A leucine on a loop of the target, Protein yippee-like, lies where two parts of a 94-residue minibinder meet. The binder's fourth helix rests against it, and the binder's long terminal loop runs past it, pairing backbone to backbone with the target.

Target sequence: PTTMTRGPRSSSYLPRSHRTYSCVHCRAHLARHEELISKSFQGSHGRAYLFNSVVNVGCGPAEQRLLLTGLHSVADIFCESCKTTLGWKYEQAFESSQKYKEGKFIIEMSHMVKENGWD

Starting binder: EVKLTKKEKKIIKLAMKGDEKKVKKEVSKMSVEESVKFLRKALKYIKKEGLSIKVILLIYLGVRANYLRKKYEAKKAGGSIPEIEVEVPVSLFQ

This is the structural model for those sequences.
Amino acid sequence: PTTMTRGPRSSSYLPRSHRTYSCVHCRAHLARHEELISKSFQGSHGRAYLFNSVVNVGCGPAEQRLLLTGLHSVADIFCESCKTTLGWKYEQAFESSQKYKEGKFIIEMSHMVKENGWD
Amino acid sequence: EVKLTKKEKKIIKLAMKGDEKKVKKEVSKMSVEESVKFLRKALKYIKKEGLSIKVILLIYLGVRANYLRKKYEAKKAGGSIPEIEVEVPVSLFQ
């Protein structure tokens, strides 16, 4: 009983909360709440959230930066739609205790708003 | 433009003299929040004044030592201090 269908073209419509974060300036969707790893970050402009993945963002070039948490290679990220600065992507962390951040994204709270599914 | 307190001016002068121990001692008297704000102010001031990258690196080391120590102490006490990602933009200090 093997199905040979390429399946429904539509993604699965699961009836669950889709709490999201959007660009404060243009309201483009940036991330789903389920992708949030940590709220315990501080960036240049205040509190920041660490996300496993984001959408509708562009990345600048990766550069080595000396952060208070140690040397990292990071790339600035910006809203693809309106070009507002959002935060950065960790490309590499040079200290073992910081490697959990590699491939993850920081968006500063001042650059996003909560949208769908919030109380 | 950049407003430095008397304490902040003292620490920058110590860093200009290369006095790592005294910089660390003075920064250790600050809270984590206070020392991070100082680092941000120092970055702007040192860039504006065209001072050596060595000056900001000494301040960075003092602030980092203070941050790491207090983060450890908070963890021991069952608390936490957030991951603070203040940058020293090394590329700007050719």

All structures and binding effects here are model predictions, and experiments might show something different. Each candidate makes one substitution in the baseline, the best design so far.

What happens when E83→D shortens an acidic side chain in the binder's loop? The candidate ranks lower. Aspartate keeps the backbone hydrogen bonds to target S40 and Q42, still lies against F41, and adds a hydrogen bond to Y100, so the contacts do not explain the drop.

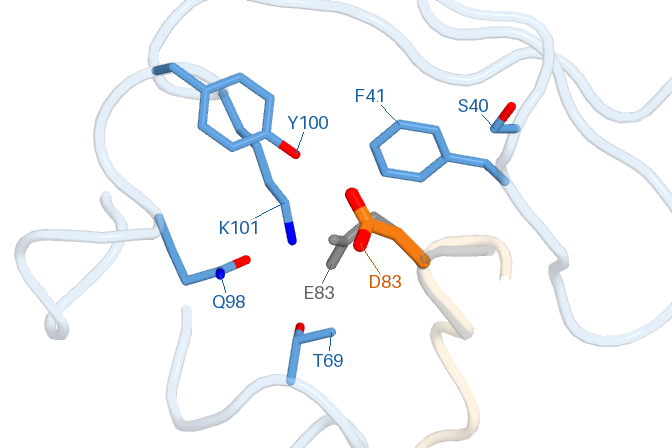
E83→D, with the old side chain gray, the new one orange, and target residues including S40, F41 and Y100 blue. Only one of the repeated predictions is pictured each time, with dashes for its possible hydrogen bonds; the text follows the consensus of the predictions, so the two can differ.

How does V88→L fare, farther along that loop? It ranks far lower. Both residues pair with the backbone of target L66, but leucine loses valine's packing against it. The compact, beta-branched valine probably fits this spot better.

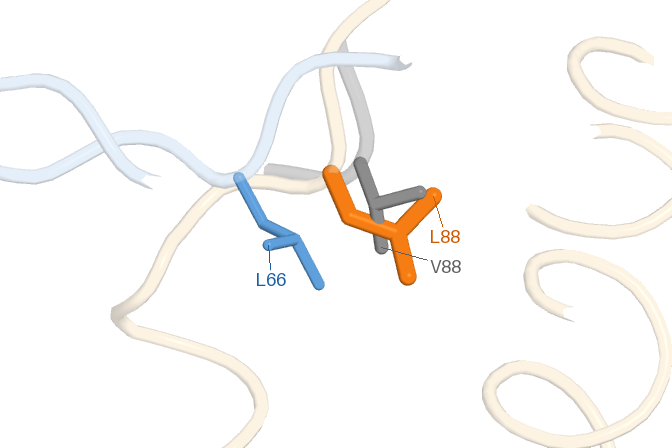
V88→L beside target L66.

What follows from making a loop residue polar with I84→T? The design ranks far lower. Threonine still meets target L68, and binder E83 gains a hydrogen bond to target Y100. However, binder P82 loses its packing against target S40, as does E85 against L67 and Y90. A smaller, more polar residue may seat the loop less well.

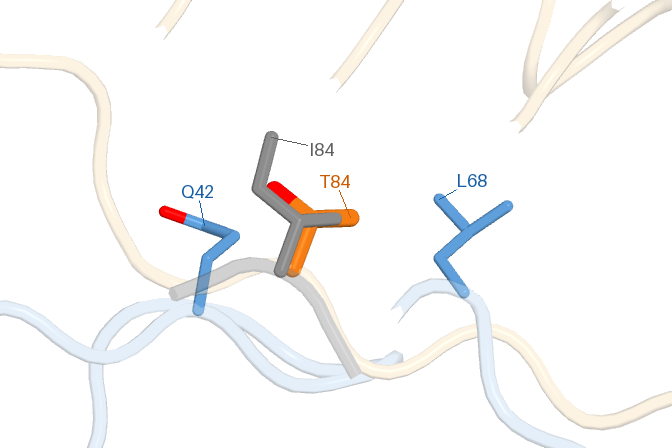
I84→T near target Q42 and L68.

Suppose E83→L removes a charge: where does the candidate land? Far lower than the baseline. Leucine preserves the backbone pairing and touches target T69 as well as F41, but binder E85 loses its hydrogen bond to target Y90. That loss or the missing carboxylate could be responsible.

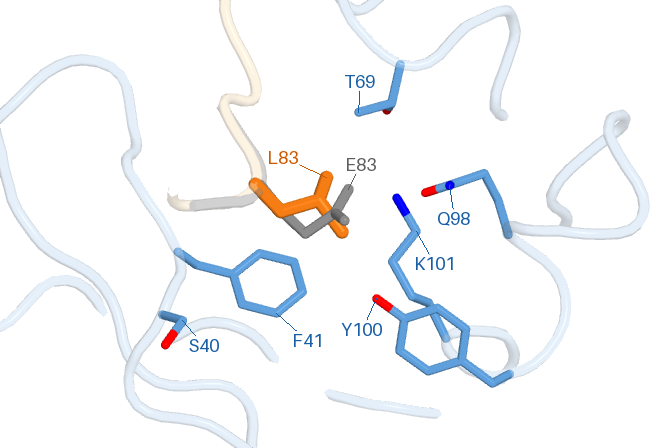
E83→L near target F41, T69 and K101.

Does trimming one carbon with I84→V matter? Yes, it ranks lower. Contact with target L68 survives, while binder P82 and E85 stop packing against target S40 and L67, respectively. Threonine shares these losses, suggesting that bulk at position 84 matters in addition to polarity.

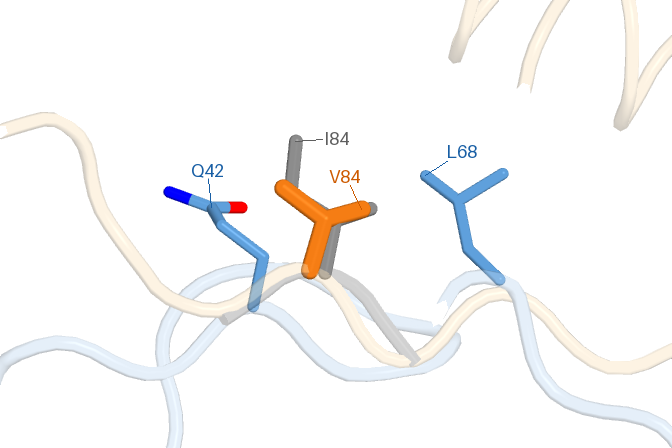
I84→V near target Q42 and L68.

What does replacing a loop proline, P82→I, do? The result ranks far lower. Proline nestles against target S40, F41 and Q42, whereas isoleucine finds no lasting contact. It may be the wrong shape for this edge of the site.

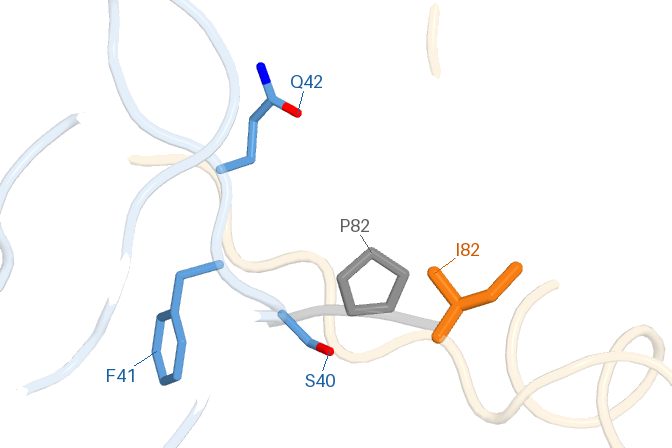
P82→I with target S40, F41 and Q42.

How does E87→H, exchanging a loop acid for a ring, compare? It ranks far higher and becomes the baseline. Glutamate lies against target R65 and L67. Histidine keeps both contacts, reaches W88 and hydrogen-bonds to R65, plausibly because its ring offers a flat face and polar nitrogens together. Binder V63 and R64 also settle against target L68, although R64 gives up its salt bridge to target E95.

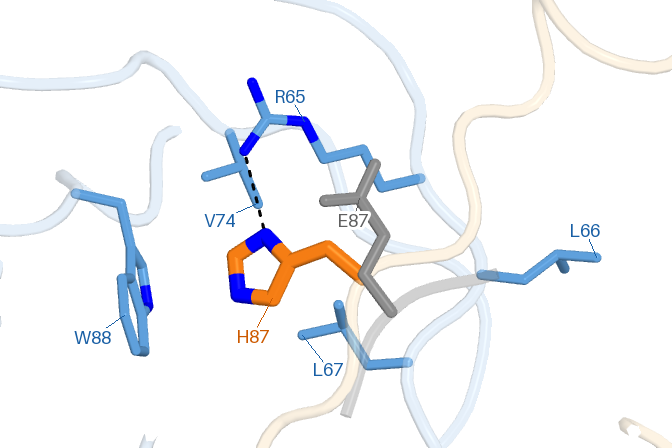
E87→H among target R65, L67 and W88.

With H87 in place, what comes of V88→W? This candidate ranks lower. Tryptophan keeps the backbone bond to target L66 and adds packing that valine lacks in this baseline, but binder V63 and R64 lose their packing against target L68. The large ring may be accommodated at the helix's expense.

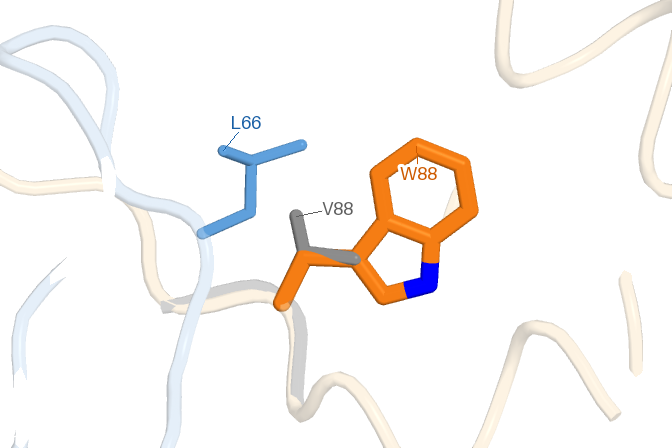
V88→W beside target L66.

What about L68→I in the binder's fourth helix? The rank is essentially unchanged. Either side chain only grazes the target's own L68. Binder R40 loses its hydrogen bond to the backbone of target G43, and V63 its packing against target L68, at no evident cost.

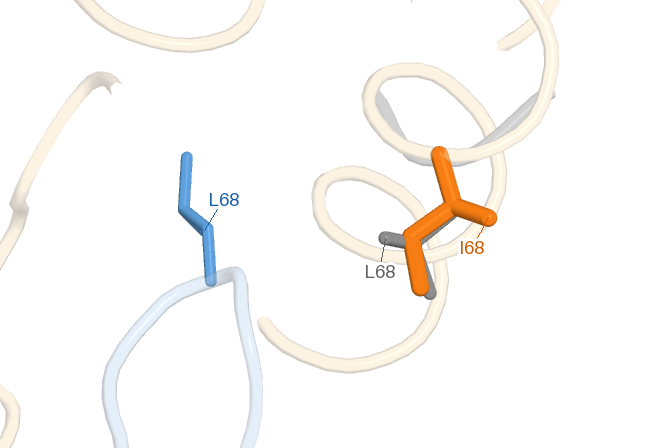
Binder substitution L68→I near target L68.

Does reversing a charge in the third helix, K37→E, move the ranking? Hardly at all. Neither residue holds a contact with the target. Elsewhere, binder F93 gains packing against target L66, while the same R40 and V63 contacts lapse. The baseline keeps K37.

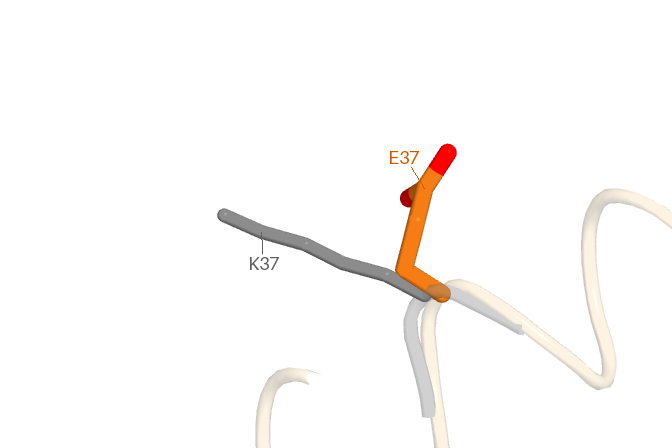
K37→E, with no target residue near enough to draw.

Where does F93→L, near the binder's end, place the design? About level with the baseline. Phenylalanine and leucine each merely brush target L66, so there is probably little to lose with the ring.

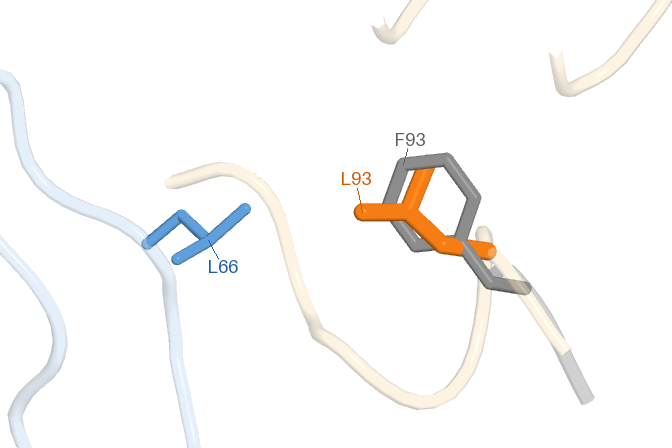
F93→L near target L66.

What is the effect of R64→Y in the fourth helix? The candidate ranks lower. Tyrosine rests against target L68 as arginine does, but lacks the hydrogen bond to its backbone. Arginine's long, flexible donor side chain seems better suited to reaching that carbonyl.

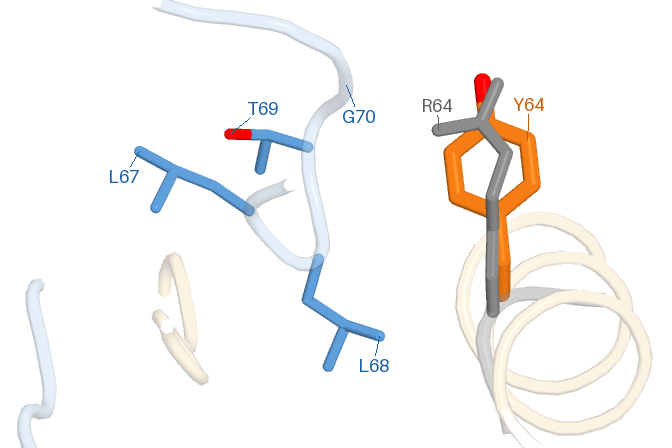
R64→Y facing target L67, L68, T69 and G70.

How does a purely hydrophobic side chain do in H87→L? It ranks far lower. Leucine still touches target R65, L67 and W88 but cannot hydrogen-bond to R65 through its side chain, and binder E83 loses a salt bridge with target K101. Packing alone appears insufficient here.

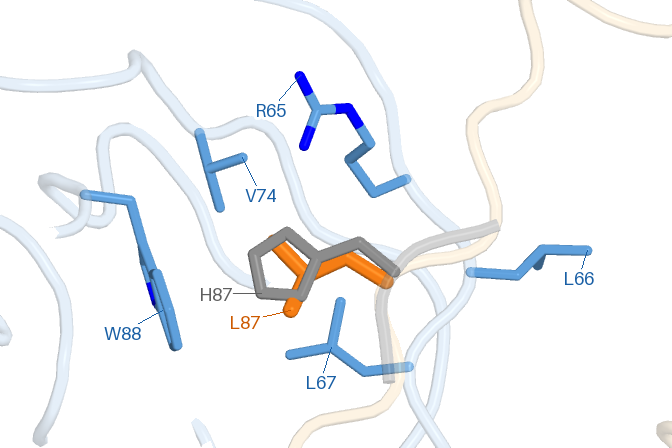
H87→L among target R65, L67 and W88.

What if E85→F puts an aromatic ring in the middle of the paired loop? The rank stays about the same, and E85 remains. Glutamate's hydrogen bond to target Y90 and salt bridge to K101 give way to new packing against F41, Q42, G43 and I106. Backbone pairing with Q42 persists, and the gains and losses may simply cancel.

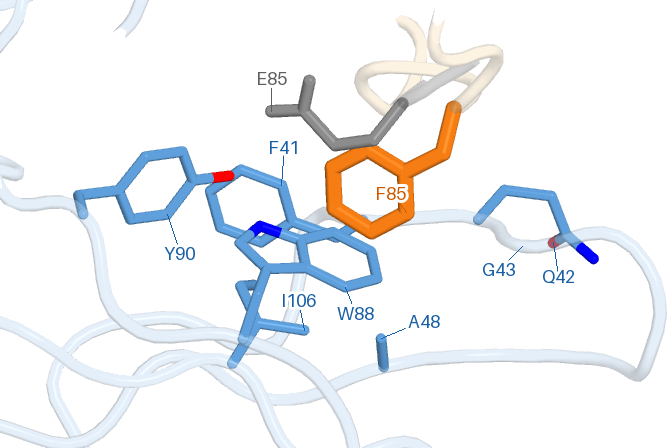
E85→F among target F41, Q42, W88, Y90 and I106.

How does P82→Y turn out? It roughly ties with the baseline and is not kept. Proline by now only skims target S40, while tyrosine lies against S40, F41 and R47 and hydrogen-bonds to R47. Losing the salt bridge from binder E83 to target K101 may offset these additions.

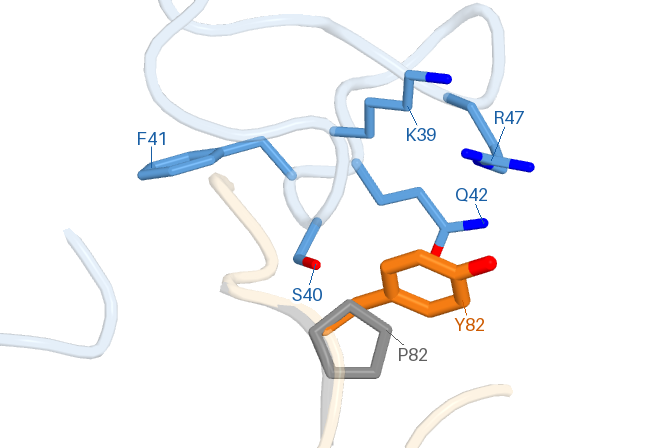
P82→Y with target S40, F41 and R47.

What does enlarging a loop residue with I84→Y bring? The design ranks higher and is carried forward. Isoleucine makes only glancing contact with target Q42 and L68 in this baseline, whereas tyrosine packs against Q42. Binder E85 gains contact with target F41 but loses its salt bridge to K101. Together with the threonine and valine results, this suggests that position 84 benefits from size and reach.

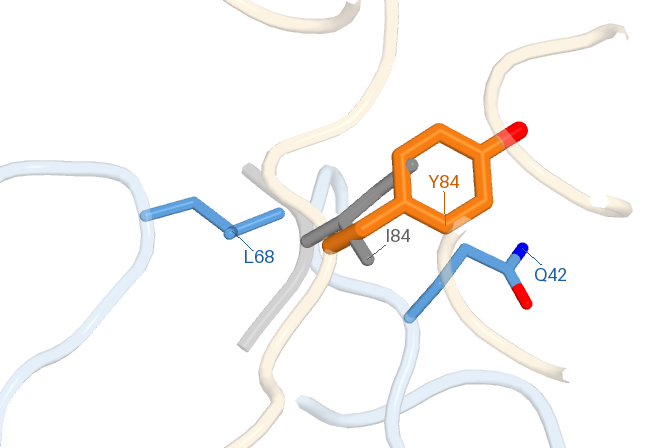
I84→Y near target Q42 and L68.

With Y84 adopted, how does the small, polar substitution H87→T perform? It ranks far lower. Threonine touches target R65 and L67, but both the W88 contact and the R65 hydrogen bond disappear. It is probably too short to do histidine's two jobs.

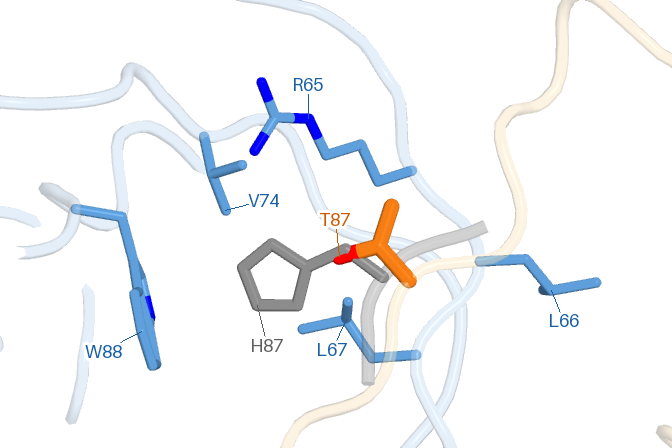
H87→T among target R65, L67 and W88.

What does E83→D do in this newer baseline? The rank barely moves, and E83 stays. Aspartate gives up the contacts with target T69 and the salt bridge to K101, but keeps the backbone pairing and gains packing and another hydrogen bond at S40, perhaps an even trade. The same substitution ranks lower in the starting binder, so its effect seems to depend on its neighbours.

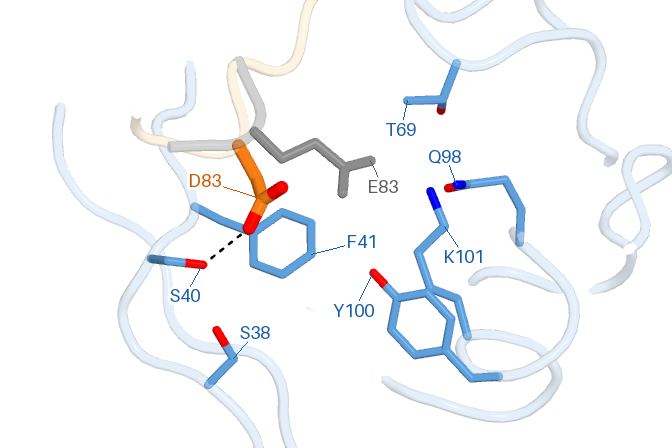
E83→D near target S40, F41, T69 and K101.

The best design overall carries E87→H and I84→Y. It ranks far higher than the start, and its interface is predicted with confidence.

Final binder: EVKLTKKEKKIIKLAMKGDEKKVKKEVSKMSVEESVKFLRKALKYIKKEGLSIKVILLIYLGVRANYLRKKYEAKKAGGSIPEYEVHVPVSLFQ

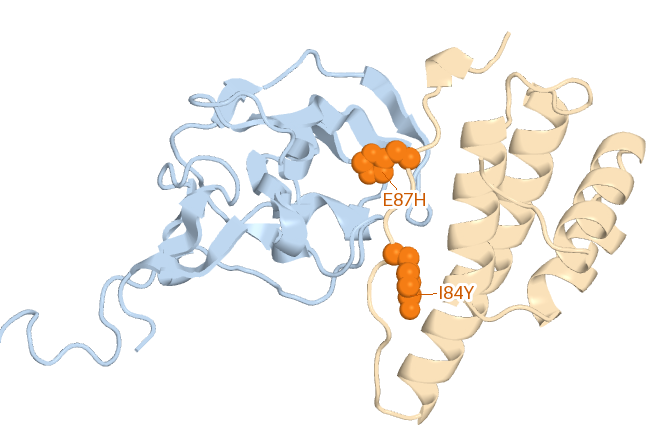
The final complex, with the target pale blue, the binder pale orange, and the changed side chains Y84 and H87 as orange spheres.

The predictions favor an extended binder loop whose backbone pairs with target S40, Q42, L66 and Q64 through positions 83, 85, 88 and 90. Beside it, binder Y60, V63, R64, Y67 and V86 surround target L68, with arginine preferred over tyrosine at 64, apparently for its bond to the target backbone.

Along the loop, they favor histidine at 87, which both hydrogen-bonds to target R65 and reaches W88, a large aromatic residue at 84 against target Q42, compact valine at 88 and an acid at 83. Position 85 accepts glutamate or phenylalanine, and 82 proline or tyrosine. For predicted binding, the choices to avoid are isoleucine at 82, leucine at 83, small side chains at 84, larger ones at 88, and residues at 87 that supply only part of histidine's packing and hydrogen bonding.